Mutating a helical minibinder against a CENP-V/GFA domain-containing protein

Our starting design is a helical minibinder of 77 residues, and its target is a CENP-V/GFA domain-containing protein from Pseudomonadota. All the structures and binding changes we discuss are computed predictions, not laboratory observations.

The target sequence: MKVTGKCLCEQVRYQINGPLHNASHCHCSMCRRQHGSAFATYASVTPSNFTWLSGSELVECYETANGGGWCFCRVCGATLAGMDNGQITSITLGTVEGDPGITPQYHIFVDSKASWYTISDKLVQYSQRKPDTPSDH

The starting binder: NLSPEVQAAQAINAYVAGMKRAARQGDRAELLRLIAEQEREFADSPLFLARRPSHRELGERLLRQVERVQRARRRQQ

Here is the predicted structure of the unmutated complex.
């Protein structure tokens, strides 16, 4: 499986060689502020499957105190990916070209939802992070 | 099993990451070494030659960052 994405100015491009997981809408305040939106929609990626195909020179990463962060294009500002401990662990679905092979499965951090936004889909809503679930395969 | 394009990108990305680290550390000698080494290693790589910003432009930006870091250190003394 191959998924590609790009920033708004198209100078930063990435490729993912493998499936995406855990696609969700995150309503936490950091996601809202980083993406400038009512929530962020992202999916998890295995770090070793992710590659900046071109434009890595333009990638800047903002790191929070707890070791998490986001990477964005310094030219156009588009947020492309999330990171943890220096590795890319998620991508912003809005930057994917075409079909990512997954759709959002739930909302998280709904306790932090923007007061001016109303969720209208039927996806499961978690007040905080999704609870660890036993892998039942 | 990665495509040649992905493998080439990963190799170039390692140098880009190293250059950015050297610039943040104010290490002009290491930055210059990496710039020269990457140019030699990828002289015939279409992916490298198509970079935007160019290798020259990236190097110039990071060298200006080195100067800013070194000036900040002198002001601390």
């Amino acid at each position: 499986m191959k998924v590609t994405g790009k920033c708004l100015c198209e100078q930063v491009r990435y490729q993912i060689n493998g499936p995406l997981h855990n696609a969700s809408h995150c309503h936490c305040s950091m996601c809202r502020r980083q993406h400038g939106s009512a929530f962020a929609t992202y999916a998890s990626v295995t770090p070793s499957n992710f590659t900046w195909l071109s434009g890595s020179e333009l990638v800047e990463c903002y790191e929070t105190a707890n070791g998490g962060g986001w990477c964005f294009c310094r030219v156009c500002g588009a947020t492309l990916a999330g990171m943890d401990n220096g590795q890319i662990t998620s991508i912003t679905l809005g930057t994917v070209e075409g079909d990512p092979g997954i759709t959002p499965q739930y909302h998280i951090f709904v306790d932090s939802k923007a007061s001016w936004y109303t969720i209208s889909d039927k996806l499961v809503q978690y007040s905080q992070r999704k609870p660890d679930t036993p892998s039942d395969h | 099993n990665l495509s040649p394009e992905v493998q080439a990108a990963q190799a170039i990305n390692a140098y880009v990451a190293g250059m950015k680290r050297a610039a943040r550390q104010g290490d002009r000698a290491e930055l210059l070494r990496l710039i020269a080494e990457q140019e030699r290693e990828f002289a015939d790589s279409p992916l490298f030659l198509a970079r935007r910003p160019s290798h020259r432009e990236l190097g110039e930006r990071l060298l200006r960052q080195v100067e800013r870091v070194q000036r900040a250190r002198r002001r601390q003394q």

The binder meets the target with its first and third helices. On the first, Glu5 and Ala9 rest against the target's Leu53, and Val6 and Gln10 against its Thr51, with Gln10 adding a hydrogen bond. Both target residues lie in a strand. Further along, the binder's Asn13 hydrogen-bonds to the target's Trp52 backbone and to Ser56. The binder's Lys20 bonds to the backbone of target Ser56 and Val59 and, like its neighbour Val16, touches target Glu57.

That glutamate sits in a short helix and faces the binder's third helix too. Binder Arg51 forms a salt bridge with it, Pro53 and Leu58 lean on it, and Arg61 bonds to its backbone. Arg61 also pairs with the target's Glu60 and lies against the target's Arg74, a like charge. Every mutation below is in the binder and is judged against the best design so far.

How would you characterise the effect of glutamine in place of Glu5, together with tyrosine in place of Gln10?

Result: Unfavourable; predicted binding suffers. The original residues touch the target's Leu53 and Thr51, but the mutant cannot be placed on the target with confidence. A bulky tyrosine may be unable to reproduce glutamine's hydrogen bond, though we cannot divide the blame between two simultaneous mutations.

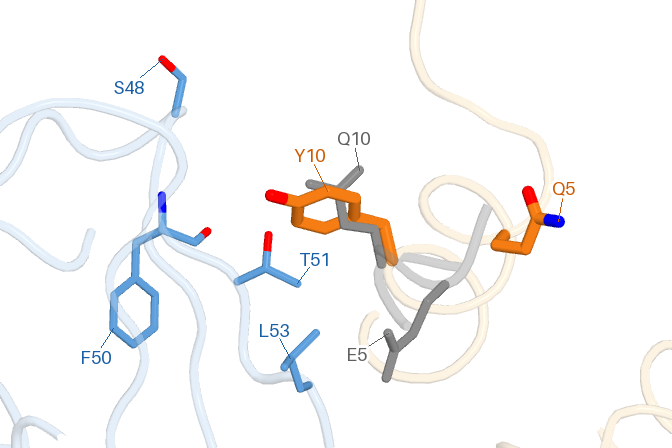
Tyrosine for Gln10 and glutamine for Glu5, laid onto the earlier pose near target Ser48, Phe50, Thr51 and Leu53, with old side chains gray, new ones orange and target residues blue. Only one of the repeated predictions is pictured each time, with dashes for its possible hydrogen bonds; the description keeps to bonds found in a majority of the models.

Does arginine in place of Lys20 enhance predicted affinity over the best design so far?

Result: No, it is diminished. Lysine bonds to the backbone of the target's Ser56 and Val59, whereas this mutant has no dependable binding geometry. Arginine keeps the positive charge and can also donate hydrogen bonds, so the old contacts offer no clear explanation.

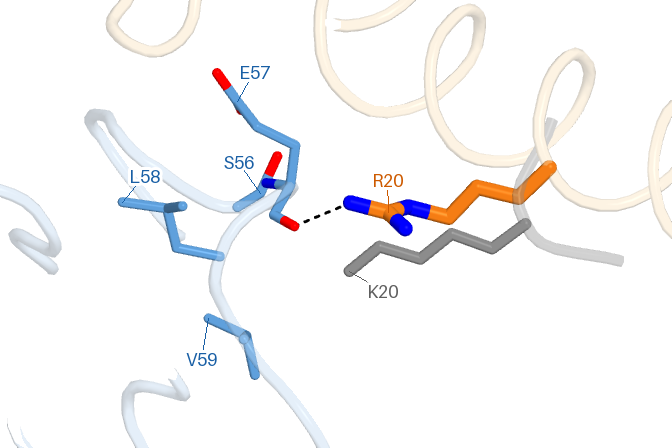
Arginine in place of Lys20, with target Ser56, Glu57, Leu58 and Val59.

What is the verdict on serine in place of Asn13?

Result: Unfavourable, with weaker binding predicted. Asparagine's amide reaches both the Trp52 backbone and Ser56 on the target. Serine is shorter and may not span that gap, but the mutant's placement is too uncertain to confirm this.

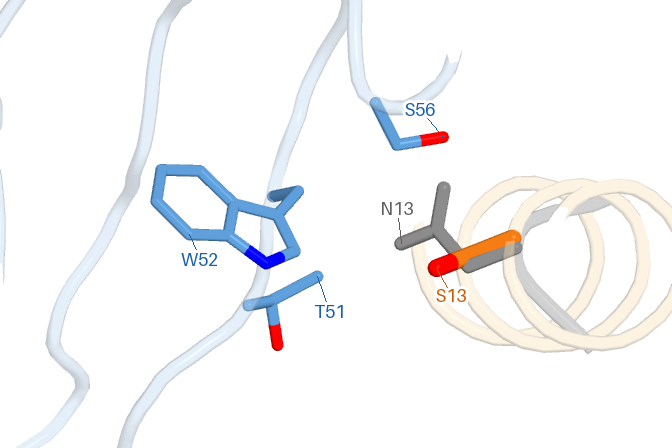
Serine in place of Asn13, laid onto the earlier pose beside target Thr51, Trp52 and Ser56.

Should leucine in place of Arg61 go into affinity maturation?

Result: No; it is predicted to undermine binding. Leucine would remove the like charge beside the target's Arg74, but it can neither bond to the Glu57 backbone nor pair with Glu60. No reliable complex emerges, and those polar contacts plausibly outweigh any repulsion.

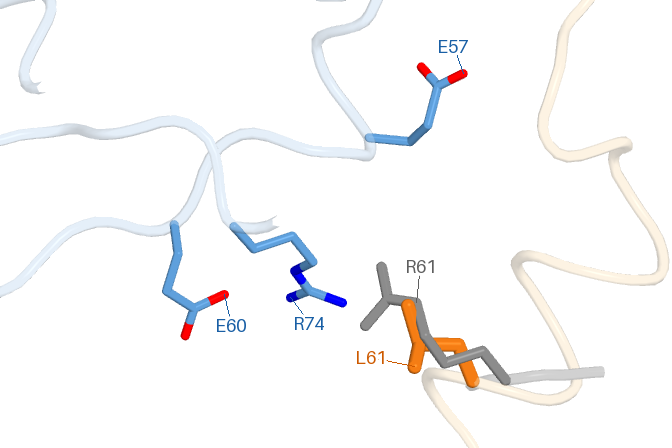
Leucine in place of Arg61, with target Glu57, Glu60 and Arg74.

Does arginine in place of both Gln10 and Lys20 reduce predicted affinity?

Result: Yes, it seems to decrease. The original side chains bond to the target's Thr51 and to its backbone at Ser56 and Val59, while the mutant's position is again unresolved. Since Arg20 alone also does worse, we learn little about Arg10 itself.

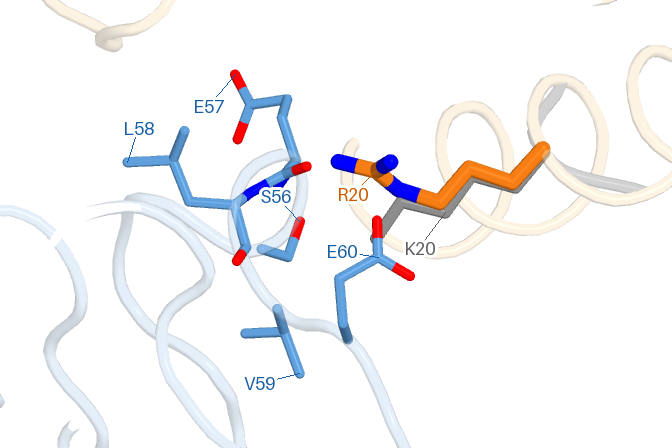
Arginine in place of Lys20, laid onto the earlier pose beside target Ser56 through Glu60.

Arginine in place of Lys20, with methionine in place of Gln38: good idea or bad idea?

Result: Good idea; predicted affinity rises greatly. Arg20 keeps lysine's bonds to the target backbone at Ser56 and Val59 and adds one at Glu57, as its broad, hydrogen-rich tip allows. The third helix's contacts shift as well: binder Arg51 bonds to target Gln11, and binder Ser54 and His55 settle against Glu57. Meanwhile the binder's Val6 and Pro53 lose their contacts.

Position 38, on the second helix, has no lasting contact with the target as either residue. Yet Met38 is all that separates this mutant from Arg20 alone. Perhaps it steadies the helical bundle, though the contacts cannot tell us, and Met38 is never tested with lysine. We carry both mutations forward.

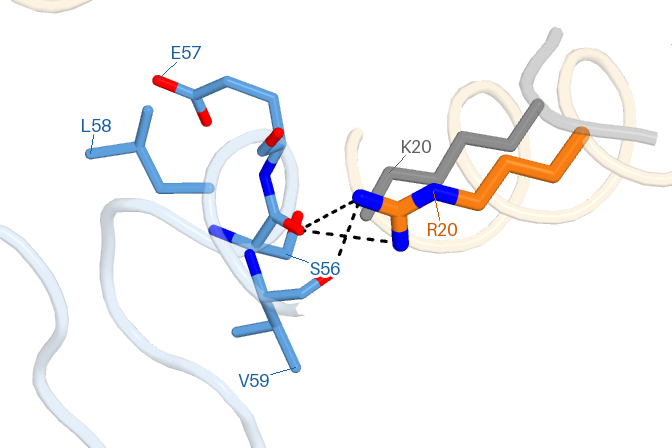
Arginine in place of Lys20, shown with target Ser56, Glu57, Leu58 and Val59.

How would you characterise the effect of phenylalanine in place of the binder's Leu58?

Result: Favourable; predicted binding improves. Both side chains lie against the target's Glu57, but the ring offers a broader surface to the glutamate's carbon chain. Binder Ser54 now hydrogen-bonds to Glu57, and Arg61 recovers its bond to that residue's backbone, suggesting a snugger fit overall. Phe58 joins the best design so far.

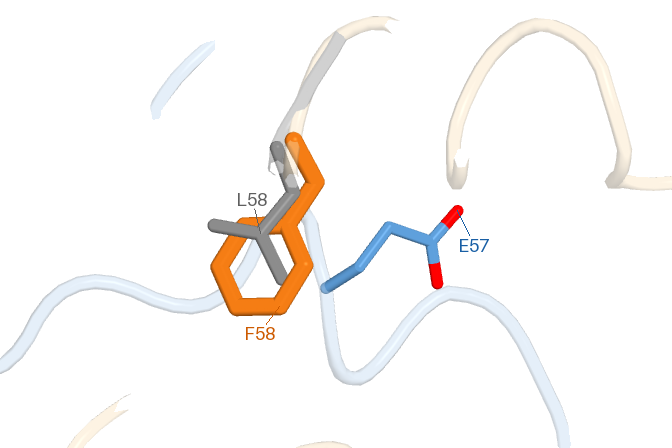
Phenylalanine in place of binder Leu58, with target Glu57.

Does alanine in place of the binder's Ser54 enhance predicted affinity?

Result: No, it is comparable. Alanine still touches the target's Glu57 but lacks the hydroxyl that bonded to it. That hydrogen bond therefore seems dispensable, perhaps because water serves the glutamate about as well. The design retains serine.

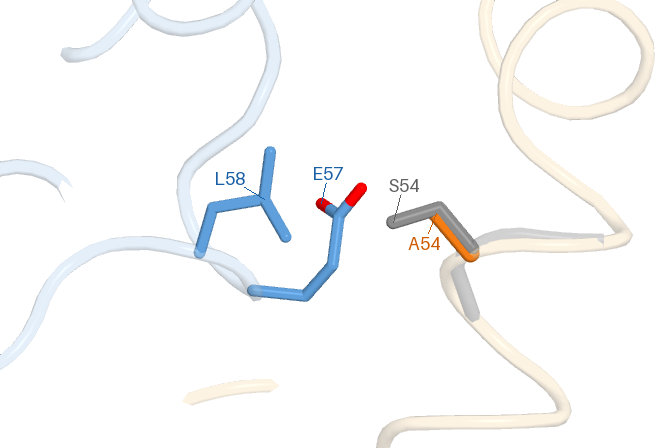
Alanine in place of binder Ser54, with target Glu57 and Leu58.

What is the verdict on tyrosine in place of Arg61?

Result: Unfavourable, with much weaker binding predicted. Arginine bonds to the target's Glu57 backbone and lies along Arg74, while tyrosine holds no persistent contact. Binder Arg51 also loses target Gln11, and binder Ser54 loses Glu57; fresh contacts with Glu57 from Arg20 and Pro53 do not compensate. Taken with the leucine mutant, this suggests that position 61 needs a long, flexible hydrogen-bond donor.

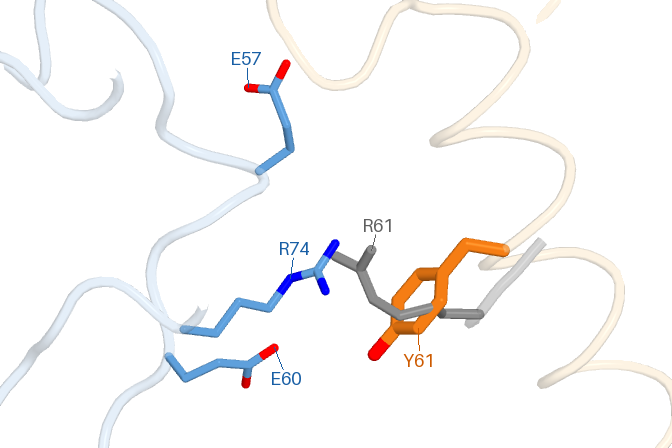
Tyrosine in place of Arg61, with target Glu57, Glu60 and Arg74.

Should arginine in place of the binder's Ser54 go into affinity maturation?

Result: No; it is predicted to undermine binding severely. Arginine still touches the target's Glu57, but its hydrogen bond goes to target Gln11 instead. Alanine gives up the Glu57 bond at no apparent cost, so that loss is an unlikely cause. More probably, a large charged side chain fits poorly so near the binder's own Arg51.

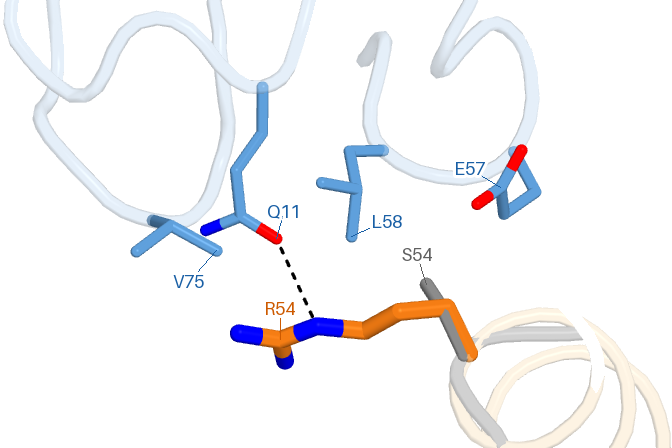
Arginine in place of binder Ser54, with target Gln11, Glu57, Leu58 and Val75.

Does histidine in place of Arg20 reduce predicted affinity?

Result: Yes, it seems to fall sharply. At this stage arginine bonds to the target backbone at Ser56 and Val59. Histidine keeps only the Ser56 bond and brushes Glu57. Binder Arg51 trades target Gln11 for Ser56, and binder Ser54 leaves Glu57, although Glu5 and Val16 pick up contacts. The shorter, mostly uncharged ring probably cannot bridge the two backbone sites as lysine and arginine can.

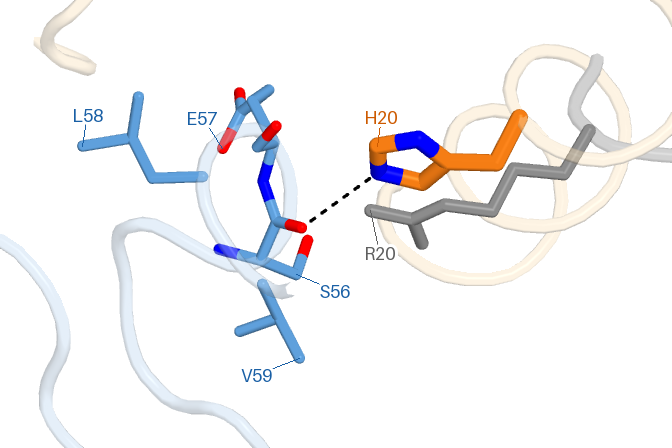
Histidine in place of Arg20, with target Ser56, Glu57, Leu58 and Val59.

Alanine in place of Gly59: good idea or bad idea?

Result: Good idea; predicted affinity rises. Neither residue stays in contact with the target, and the one addition is binder Arg51 resting against the target's Ser54. Alanine favours a helix far more than glycine does, so it may firm up the third helix between Phe58 and Arg61. We keep Ala59.

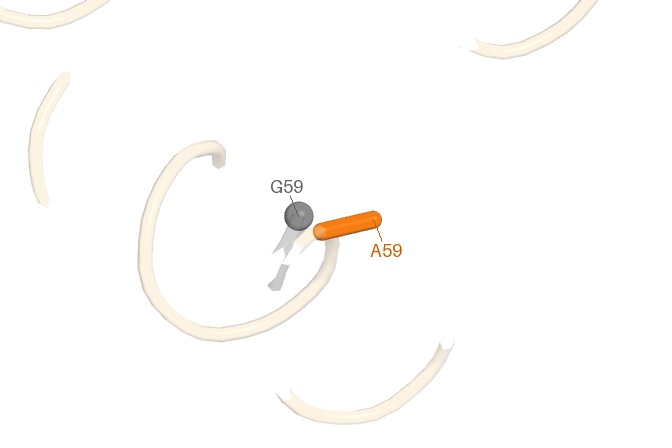
Alanine in place of Gly59, with no target residue near enough to draw.

How would you characterise the effect of arginine in place of Phe58?

Result: Strongly unfavourable; predicted binding suffers badly. Phenylalanine lies against the target's Glu57, and a positive charge might look like a natural partner, yet the mutant finds no trustworthy seat on the target. Comparing leucine, phenylalanine and arginine, we can infer that this position prefers a nonpolar surface.

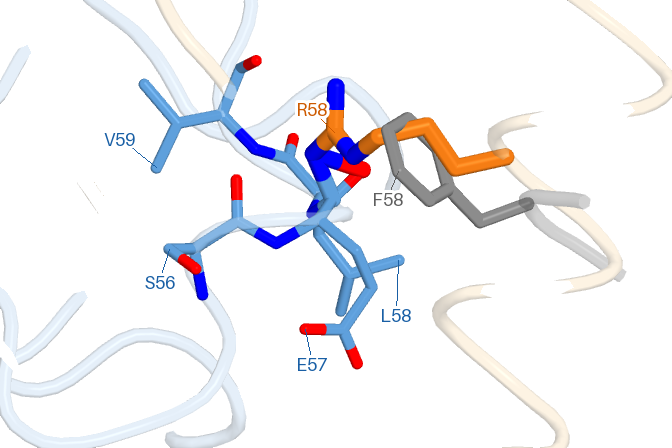
Arginine in place of Phe58, with target Ser56, Glu57, Leu58 and Val59.

Does arginine in place of His55 enhance predicted affinity?

Result: No, it is greatly diminished. Arginine preserves histidine's contact with the target's Glu57 and even adds a salt bridge, so the contacts do not account for the drop. One possibility is crowding of positive charge, since binder Arg51 already pairs with that glutamate.

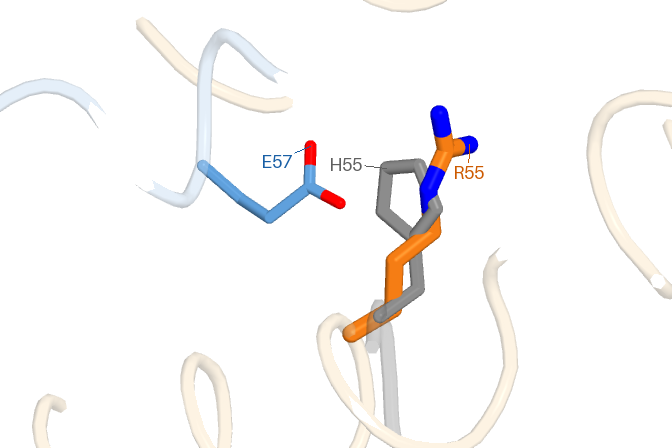
Arginine in place of His55, with target Glu57.

What is the verdict on alanine in place of Asn13, together with threonine in place of the binder's Ser54?

Result: Unfavourable, with far weaker binding predicted. Alanine scarcely reaches the target's Trp52 and Ser56, and both of asparagine's hydrogen bonds disappear. Threonine keeps serine's contacts with target Glu57. Elsewhere, binder His55 gains a bond to Glu57, Arg61 loses its bond to that backbone, and Val6 leaves target Thr51. The serine mutant at position 13 makes the missing amide a reasonable suspect, but branched threonine may contribute too.

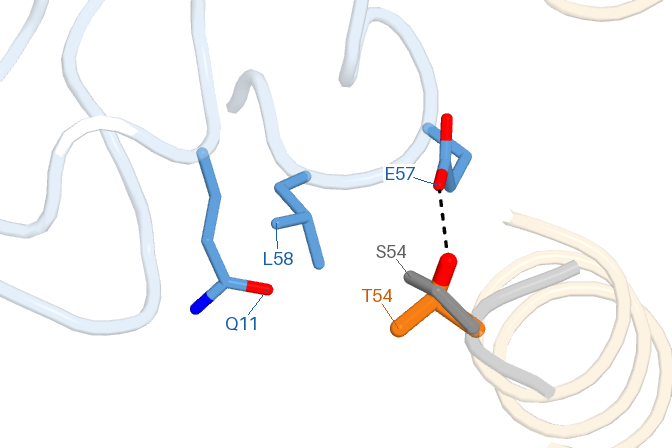
Threonine in place of binder Ser54, with target Gln11, Glu57 and Leu58.

Should glutamine in place of Arg73 go into affinity maturation?

Result: Optional; predicted binding seems unaffected. This position lies near the far end of the third helix, and neither side chain engages the target consistently, which fits the neutral outcome. Arg73 stays.

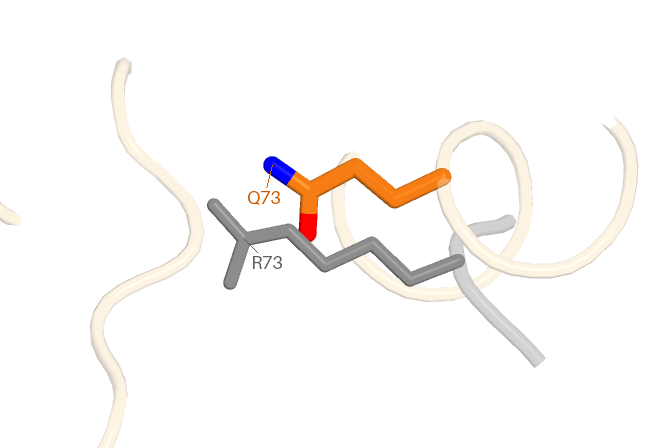
Glutamine in place of Arg73, with no target residue near enough to draw.

The best design overall carries Arg20, Met38, Phe58 and Ala59. It is predicted to bind far better than the starting design, with a confidently modelled interface.

Its sequence: NLSPEVQAAQAINAYVAGMRRAARQGDRAELLRLIAEMEREFADSPLFLARRPSHREFAERLLRQVERVQRARRRQQ

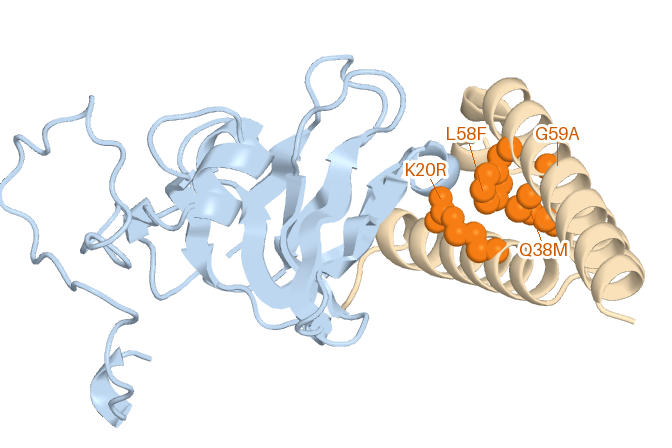
The whole final complex, with the target pale blue, the binder pale orange and the side chains that differ from the start as orange spheres.

So what does this target want from a binder? The predictions favour one helix along its Thr51 to Leu53 strand and another helping to enclose its Glu57. On the binder's first helix, Val6 and Ala9 supply compact nonpolar contacts, Gln10 bonds to target Thr51, and Val16 rests on Glu57. Position 13 appears to need an amide that reaches target Trp52 and Ser56. Position 20 favours a long, positive donor to the target backbone, with arginine succeeding only in the presence of Met38.

On the binder's third helix, the predictions favour keeping Arg51 paired with target Glu57, serine or alanine at 54, histidine at 55, phenylalanine at 58 and arginine at 61, despite the target's nearby Arg74. Away from the interface, alanine does better than glycine at 59, probably by supporting the helix. The predictions argue against shortening the side chains at 13 and 20, putting leucine or tyrosine at 61, and adding arginine at 54, 55 or 58, however inviting the target's glutamate looks.